# Designing an antibody Fv against a putative pre-16S rRNA nuclease

The target is the putative pre-16S rRNA nuclease of Pelagibacter ubique.

Target sequence: MITIEDFKIKHTNKVRFIGLDLGSKRIGVSICDERQSIATPFKTINKTNTNELIDELKIIIKDNNIGGIIVGNPVNMDGSLGRSAQSVNDVASNISKSIDLPVILWDERLSTVGAFNLSSLLDVNVSKRVKTIDQNAAAFILQGAIDFLNN

Starting Fv, numbered sequentially along each chain: VH: EVQLVESGGGLVQPGGSLRLSCAASGFTFSSYYMNWVRQAPGKGLEWVGEIRNKALSYTTHYAESVKGRFTISRDDSKNSLYLQMNSLKTEDTAVYYCARGPEYILGSGSWSDYFDPWGQGTTVTVSS VL: DIVMTQTPLSLSVTPGQPASISCKSSQSLLDSDGKTYLNWVLQKPGQSPQRLIYEVSKRFSGVPDRFSGSGSGTDFTLKISRVEAEDVGVYYCMQSFQHPTFGQGTKLEIK

Co-folded model of the target and the binder:
Amino acid sequence: MITIEDFKIKHTNKVRFIGLDLGSKRIGVSICDERQSIATPFKTINKTNTNELIDELKIIIKDNNIGGIIVGNPVNMDGSLGRSAQSVNDVASNISKSIDLPVILWDERLSTVGAFNLSSLLDVNVSKRVKTIDQNAAAFILQGAIDFLNN
Amino acid sequence: EVQLVESGGGLVQPGGSLRLSCAASGFTFSSYYMNWVRQAPGKGLEWVGEIRNKALSYTTHYAESVKGRFTISRDDSKNSLYLQMNSLKTEDTAVYYCARGPEYILGSGSWSDYFDPWGQGTTVTVSS
Amino acid sequence: DIVMTQTPLSLSVTPGQPASISCKSSQSLLDSDGKTYLNWVLQKPGQSPQRLIYEVSKRFSGVPDRFSGSGSGTDFTLKISRVEAEDVGVYYCMQSFQHPTFGQGTKLEIK
């Protein structure tokens, strides 16, 4: 894994990123455009171990020109890393060892607040909204990171 | 009945090595983090280290006092946890407990589950 | 490492009377999942440690309701409403917010 600052120096503007919400059994995946300006929900992965997750991520990476992976980091408001953050860091480290792409942890405290409200305004199908909640969390994570990287 | 039984303790000289075993039964061993905790004579409890389960590729973490000298491993097919202790020091003299940590499935952990059960302990004495 | 500080280190109690043990952590034990990872462990004479309280106030299965835990942030308390002879032993607070660390222990004796 690398720091967000190192990633800002190393990344290119011609590839897409994916965002991962590793904090639930239904792992939300988001994707951004090649201009790295807008994150959108993409899919949900329901796997029980890191190796199966990595296998599916490799397919996504190949099919979508992915050049980086952004993982939400559930740090506490005081900046401390509890057990939840530790488990996410462990999964992200395993991804980084197995996938030859930059993997960074994004501090979820830094993300913008408004992305969920927009999804609610545009989505009148309650069942469809429930199915995309995990993907919306992943989109929130990725949007915060690409906003930071573009400043 | 969920049980953990340690073995392999004994007397060893400083600089020596010893390998502890912990036999687990009564639960799905491969789903759980496993831990070693020790207690020096007349002292309190000290966490030694943890090994993750298959979901996290068996990654290990250690207390600073043992890092580089101790190695935790597990064999899920034998329901067994191991502690390889090298370069032993007199301050490593303690009762060593095997302790079950939380069950972990990707994206979901029960972090409240430290520790149940504990084994009965095995005694390691490091003395000239 | 998170330092856990217990007071008192020794406690002598008449049977049937209450007992109270304090534990302070060097930082908050509240995780991003909304849970506080403060535990109490009992080691009876000649026995292995056993789980008593988790998540500050939740009793483990088989623990009598005379044991109660409370607190928040960095300050925690274990209370025994009516001490019985079987309650003798050493009580440890322990955090599992990060790698586990233990308080020094409080020895409870019957006088």
């Amino acid at each position: 894994m690398i720091t967000i600052e190192d990633f800002k120096i190393k990344h290119t503007n011609k590839v897409r990123f994916i965002g991962l919400d590793l904090g639930s059994k239904r792992i939300g995946v988001s994707i951004c455009d090649e201009r790295q300006s807008i994150a959108t929900p993409f899919k949900t992965i329901n796997k029980t171990n890191t190796n199966e997750l990595i296998d599916e991520l490799k397919i996504i990476i190949k099919d979508n020109n992915i050049g980086g992976i952004i993982v939400g980091n559930p740090v506490n408001m005081d900046g401390s890393l509890g057990r939840s953050a530790q488990s996410v860091n462990d999964v992200a480290s395993n991804i980084s060892k197995s996938i030859d792409l930059p993997v960074i942890l994004w501090d979820e405290r830094l993300s913008t607040v408004g992305a969920f409200n927009l999804s609610s305004l545009l989505d009148v199908n309650v069942s469809k909204r429930v199915k995309t909640i995990d993907q919306n969390a992943a989109a929130f994570i990725l949007q915060g990171a690409i906003d930071f990287l573009n400043n | 009945e969920v049980q953990l039984v340690e073995s392999g303790g004994g007397l060893v000289q400083p600089g020596g090595s010893l390998r502890l075993s912990c036999a687990a039964s009564g639960f799905t061993f491969s789903s759980y983090y496993m831990n070693w905790v020790r207690q020096a004579p007349g002292k309190g409890l000290e966490w030694v280290g943890e090994i993750r389960n298959k979901a996290l590729s068996y990654t290990t973490h250690y207390a600073e006092s043992v890092k580089g000298r101790f190695t935790i491993s597990r064999d899920d097919s034998k329901n067994s946890l191991y502690l390889q202790m090298n370069s032993l020091k007199t301050e490593d003299t303690a009762v060593y407990y095997c302790a079950r940590g939380p069950e972990y499935i990707l994206g979901s952990g029960s972090w409240s589950d430290y520790f149940d059960p504990w084994g009965q302990g095995t005694t390691v004495t490091v003395s000239s | 490492d998170i330092v856990m500080t217990q007071t008192p280190l020794s406690l002598s109690v008449t049977p049937g009377q209450p007992a109270s043990i304090s534990c302070k952590s060097s930082q908050s034990l509240l995780d991003s999942d909304g849970k506080t990872y403060l535990n109490w462990v009992l080691q009876k004479p000649g026995q292995s440690p056993q789980r008593l309280i988790y998540e500050v106030s939740k009793r483990f299965s088989g623990v009598p309701d005379r044991f109660s835990g409370s607190g928040s942030g960095t300050d925690f308390t274990l209370k025994i409403s009516r001490v019985e002879a079987e309650d003798v032993g050493v009580y440890y607070c322990m955090q599992s917010f990060q790698h586990p660390t233990f308080g020094q222990g409080t020895k409870l004796e019957i006088k």

All structures and binding effects here are computed rather than measured, so read them as predictions.

## Round 1

Heavy Tyr104, resting on target Ser87, becomes Asp, and heavy Gly107, grazing target Leu22 through Lys25, becomes Thr. Light Phe97, which lies against target Asn76, Ser80, Leu81 and Gly82, becomes Ile. Given these mutations, the variant is expected to bind about as well as the starting design, which remains our template.

Ile97 packs only against target Gly82 but keeps a backbone hydrogen bond to target Arg83, suggesting that the aromatic ring is dispensable. Asp104 and Thr107 make only glancing contact.

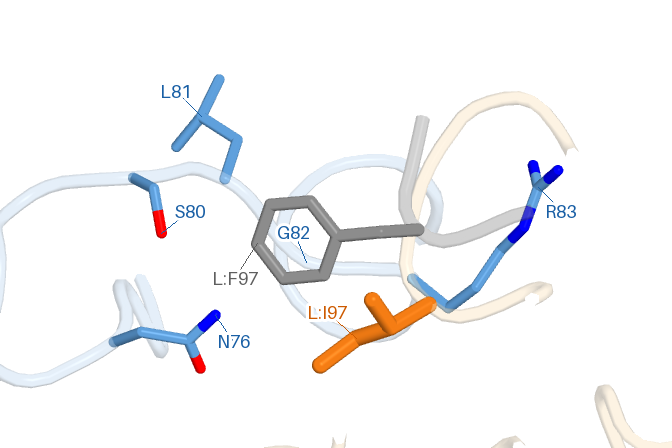
Light Phe97 to Ile near target Asn76 and Ser80 through Arg83, with the old side chain gray, the new one orange and target residues blue. In every panel, a dashed line is a polar contact in that particular model; the description keeps to bonds found in a majority of the models.

## Round 2

Light Phe97 to Ile, again beside target Asn76 and Ser80 through Arg83, is paired with heavy Ser110 to Pro, at a position without lasting contact. What the pair does to predicted binding is leave it about as is, so the template stays.

Ile97 behaves as before, and Pro110 finds no steady partner, which may be why it is tolerated.

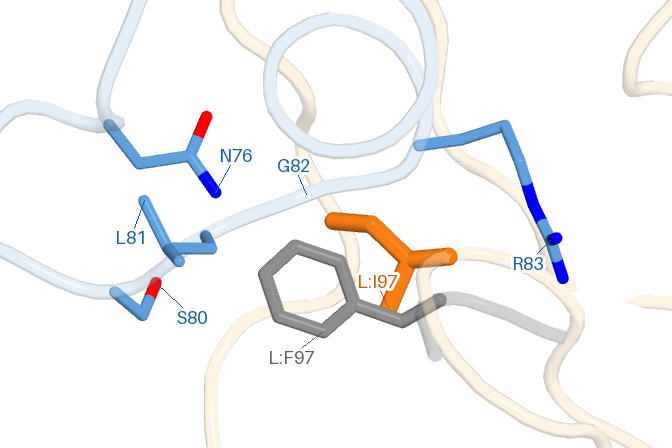
Light Phe97 to Ile beside target Asn76 and Ser80 through Arg83.

## Round 3

The same light Phe97 to Ile now accompanies heavy Gly107 to Asn, where the glycine skims target Leu22 through Lys25. The predicted effect on binding, judged against the template, is an improvement, and both mutations are kept.

Asn107 sits against target Leu22 and hydrogen-bonds to its backbone. Heavy Tyr104 trades target Ser87 for a bond to target Thr50, while heavy Glu50 loses its salt bridge to target Arg83. Since Ile97 brings no gain in its earlier pairings, the new amide plausibly helps, though it is not tested alone.

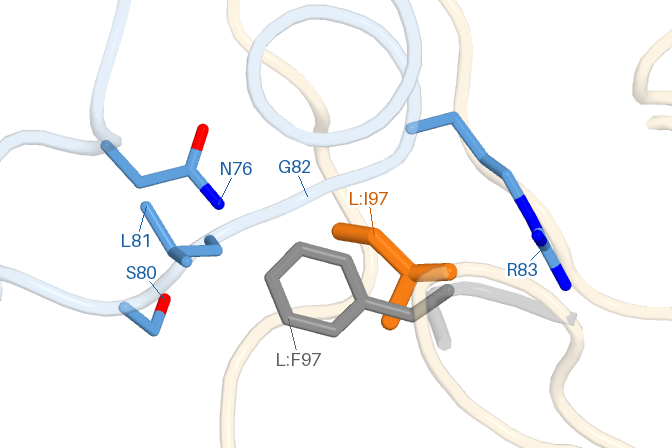
Light Phe97 to Ile with target Asn76 and Ser80 through Arg83.

## Round 4

Heavy Tyr104 to Met removes a hydroxyl bonded to target Thr50. Heavy Tyr114 to Gln, light Tyr37 to Glu and light Pro100 to Ile all alter neighbors of target Arg83: both tyrosines press against it, Tyr114 also bonds to it, and the proline brushes it. In the model, this set appears to impair binding, and it is dropped.

The variant cannot be placed reliably on the target. Stripping aromatic rings from around the arginine may be costly, but no single mutation can be blamed.

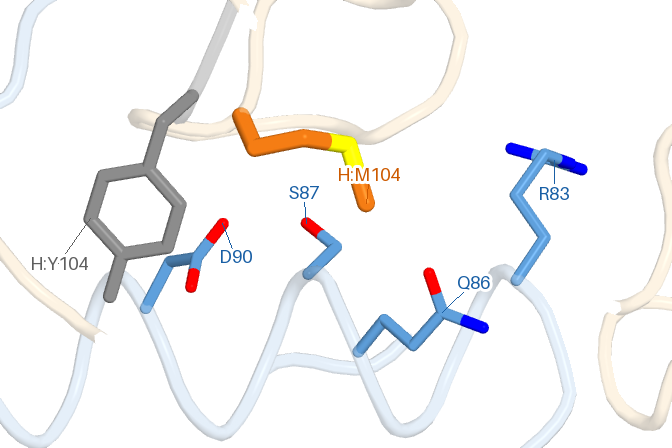
Heavy Tyr104 to Met, with the old binder overlaid on the new pose, near target Arg83, Gln86, Ser87 and Asp90.

## Round 5

Heavy Asn107, bonded to target Leu22, returns to Gly, and the unengaged heavy Ser110 becomes Tyr. Given both mutations, the variant is expected to roughly equal the template, which is retained.

Gly107 bonds backbone to backbone with target Lys25, and Tyr110 also hydrogen-bonds to that lysine. These bonds may offset the loss of the amide.

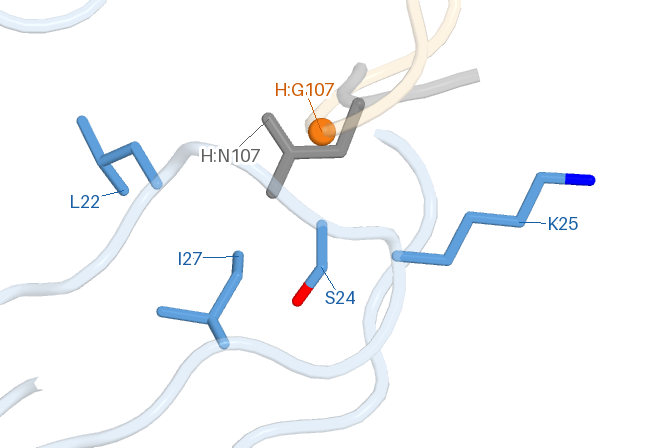
Heavy Asn107 to Gly near target Leu22, Ser24, Lys25 and Ile27.

## Round 6

Heavy Asn107 to Asp changes only the amide that meets target Leu22. What this does to predicted binding is weaken it greatly, so Asn stays.

No dependable pose emerges. Aspartate cannot donate the amide's hydrogen bond, but glycine manages without that bond, so the likelier problem is the cost of burying a charge against the target backbone.

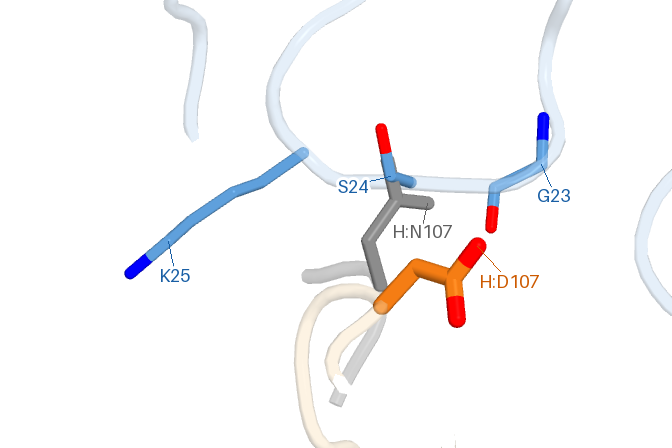
Heavy Asn107 to Asp, with the old binder overlaid on the new pose, near target Gly23, Ser24 and Lys25.

## Round 7

The heavy chain takes Asn107 to Gly, Ser108 to Thr, Ser110 to Trp and Trp111 to Tyr. Beforehand, Asn107 bonds to target Leu22, Ser108 grazes target Lys25, Ser110 has no steady partner, and Trp111 covers target Arg83 and Ser87. The computed effect on binding is a slight improvement, making this the template.

Trp110 now lies on target Arg83 while Tyr111 disengages. Gly107 bonds to the backbone of target Arg26, and heavy Asp113 gains a salt bridge to target Arg83. An indole and a carboxylate both suit arginine's flat, positive end, which may explain the small gain.

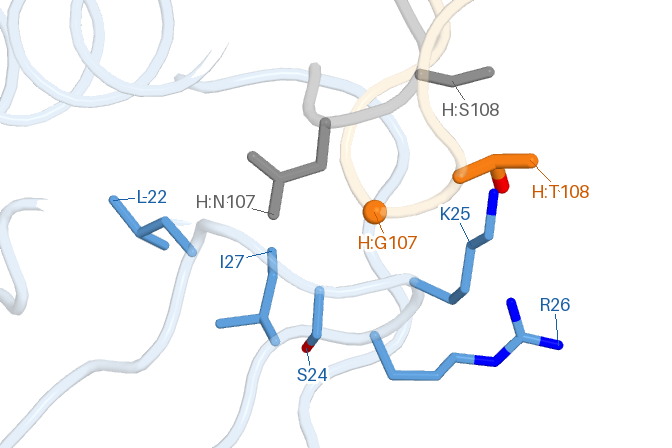
Heavy Asn107 to Gly and Ser108 to Thr near target Leu22 and Ser24 through Ile27.

## Round 8

Heavy Ile105, currently without stable contact, becomes Glu, and heavy Thr108, just reaching target Lys25, becomes Ser. The pair appears to have little effect on modeled binding and is not kept.

Glu105 leans on target Thr48, and Ser108 forms a backbone bond with target Lys25. Added contacts need not raise predicted affinity.

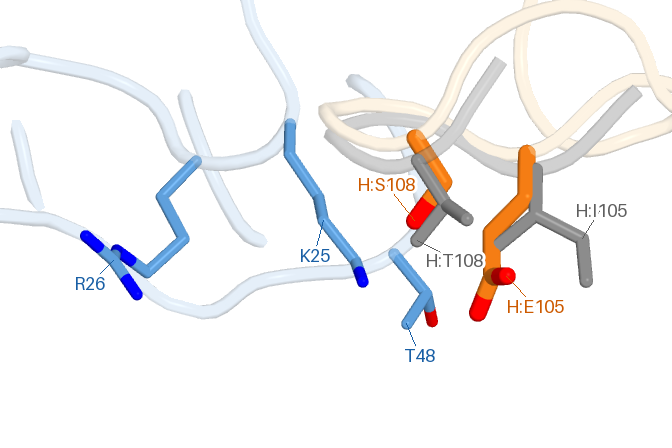
Heavy Thr108 to Ser and Ile105 to Glu near target Lys25, Arg26 and Thr48.

## Round 9

Heavy Thr108 to Ser and light His99 to Phe replace residues that brush target Lys25 and Gln86, respectively. Given these mutations, binding is expected to roughly match that of the template, which stands.

Ser108 skims target Ser24 and Lys25, and Phe99 holds no steady contact. Both side chains seem peripheral.

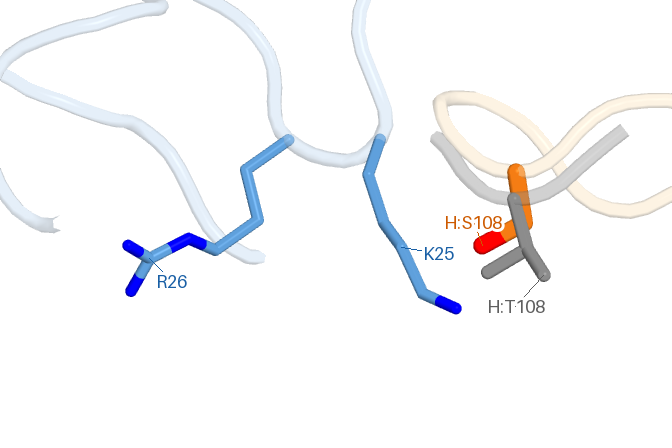
Heavy Thr108 to Ser near target Lys25 and Arg26.

## Round 10

Heavy Thr108 to Ser and light His99 to Phe, at the fringes of target Lys25 and Gln86, are joined by heavy Tyr33 to Phe, where there is no stable contact. The predicted effect on binding is about neutral, and the template is unchanged.

None of the new residues engages firmly. Heavy Arg52 and Thr59 gain hydrogen bonds to target Gln86 and Asn94, while light Asp31 loses its bonds to target Ser84, perhaps an even trade.

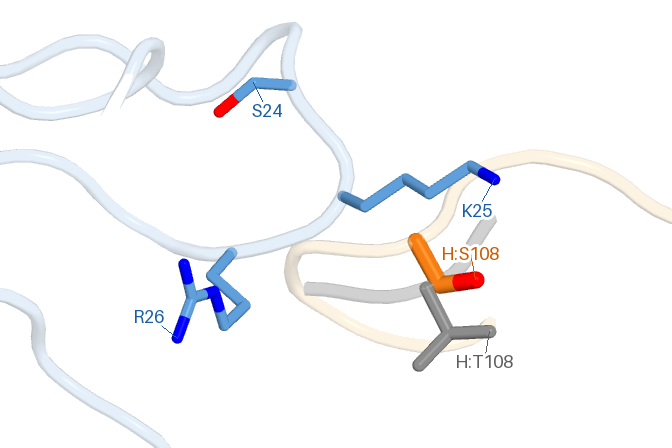
Heavy Thr108 to Ser near target Ser24, Lys25 and Arg26.

## Round 11

The heavy chain takes Ser31 to Asp, Tyr33 to Phe, Thr108 to Ser and Pro117 to Tyr. Of the old residues, only Thr108 has even a faint regular contact, with target Lys25. The set appears to improve predicted binding and becomes the template.

Ser108 only grazes the target, and the other three remain unengaged. Heavy Leu56 and Trp110 gain contacts with target Ser87, while light Asp31 and Ser32 lose hydrogen bonds. Loop shape may be involved, but direct contacts do not explain the gain.

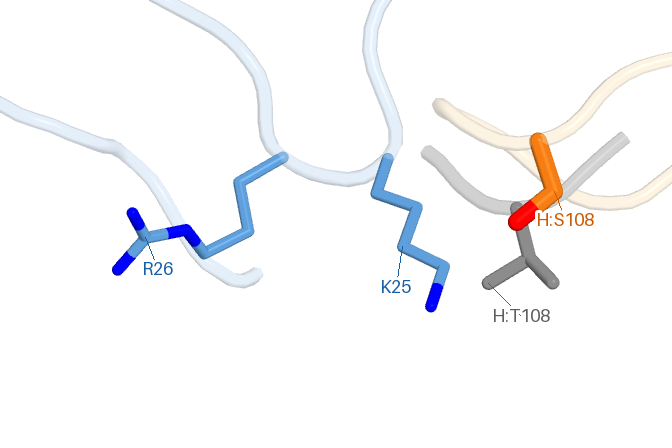
Heavy Thr108 to Ser beside target Ser24, Lys25 and Arg26.

## Round 12

Heavy Asp31, which lacks a steady partner, returns to Ser, and heavy Ser112, lightly touching target Arg83, becomes Gly. What the pair does to predicted binding is strengthen it, and both are carried forward.

Ser31 stays unengaged, while the Gly112 backbone hydrogen-bonds to target Arg83. Glycine's flexibility may allow that fit, although the two mutations are not tested apart.

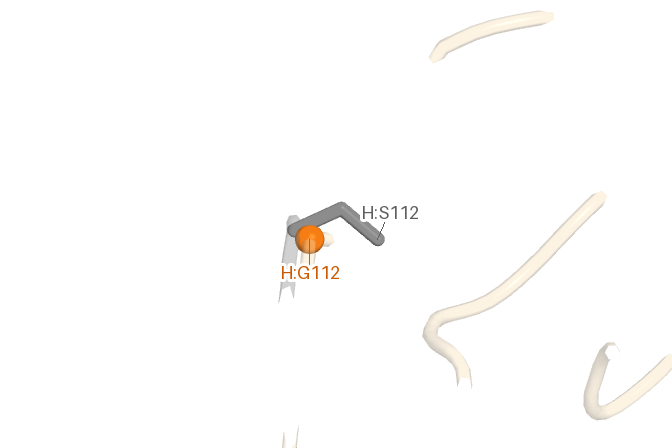
Heavy Ser112 to Gly, with no target residue close enough to be drawn.

## Round 13

Heavy Leu106, nestled among target Ile27, Thr48, Asn49 and Leu53, becomes Tyr. Light Tyr37, lying against target Arg83, becomes Gln. Given these mutations, the variant is expected to fall far short of the template in binding, and it is discarded.

Its pose is too uncertain to show contacts. Tyrosine may overfill the leucine's niche, and glutamine removes an aromatic face from the arginine; either could be responsible.

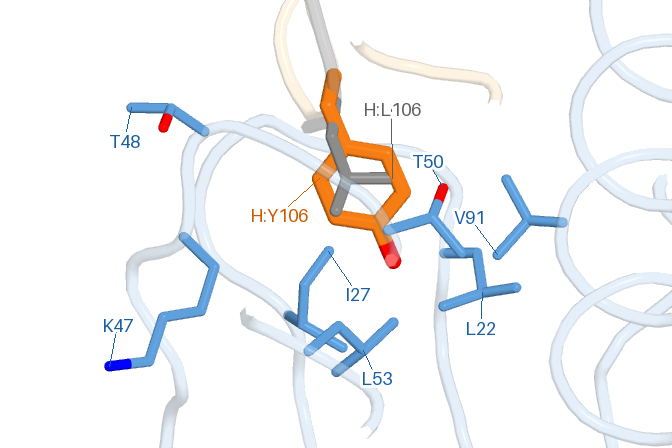
Heavy Leu106 to Tyr among target Leu22, Ile27, Lys47, Thr48, Thr50, Leu53 and Val91.

## Round 14

Heavy Thr59, which touches target Asp90 and bonds to target Asn94, becomes Arg. Heavy Gly107, bonded to the backbone of target Lys25, becomes Tyr. What these mutations do to predicted binding is weaken it sharply, so neither is kept.

Yet Arg59 forms a salt bridge with target Asp90, and Tyr107 reaches target Ile27 and Ile45 through Thr48. Meanwhile, heavy Ala55 loses contacts with target Asn49 and Thr50, and heavy Leu56 shifts from target Ser87 to Asp90. The bulkier residues may displace the loops, but the contacts do not account for so large a drop.

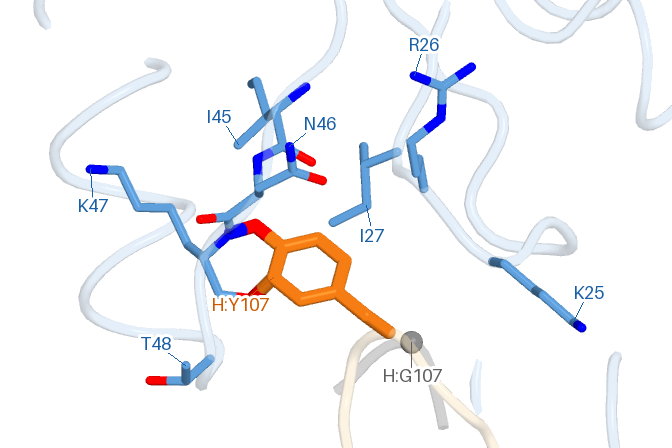
Heavy Gly107 to Tyr near target Lys25 through Ile27 and Ile45 through Thr48.

## The resulting design

The best design is the template from round 12: VH: EVQLVESGGGLVQPGGSLRLSCAASGFTFSSYFMNWVRQAPGKGLEWVGEIRNKALSYTTHYAESVKGRFTISRDDSKNSLYLQMNSLKTEDTAVYYCARGPEYILGSGWYGDYFDYWGQGTTVTVSS VL: DIVMTQTPLSLSVTPGQPASISCKSSQSLLDSDGKTYLNWVLQKPGQSPQRLIYEVSKRFSGVPDRFSGSGSGTDFTLKISRVEAEDVGVYYCMQSIQHPTFGQGTKLEIK

It carries heavy Tyr33 to Phe, Ser110 to Trp, Trp111 to Tyr, Ser112 to Gly and Pro117 to Tyr, plus light Phe97 to Ile. It is predicted to bind far better than the start, with moderate confidence in the modeled interface.

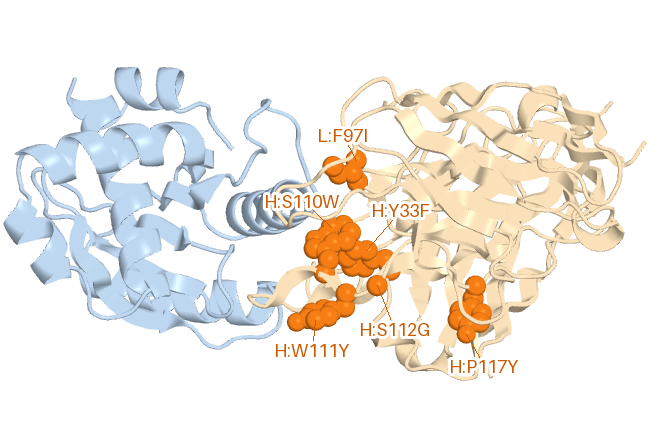
The final complex, with the target pale blue, the binder pale orange and side chains that differ from the start as orange spheres.

## What the target wants

The predictions favor surrounding target Arg83 with aromatic faces from heavy Trp110 and light Tyr37, a negative charge from heavy Asp113, and backbone hydrogen bonds from heavy Gly112 and light Ser96. Along the adjoining helix, the favored design keeps heavy Arg52 paired with target Asp90 and the small, polar heavy Thr59 bonded to target Asn94.

They also favor an aliphatic leucine at heavy 106, against target Ile27 and Leu53, and Gly or Asn at heavy 107 to bond with the target backbone. They disfavor Asp at heavy 107. With less certainty, because the mutations come in groups, they argue against added bulk at heavy 59, 106 and 107, and against removing the tyrosines around target Arg83.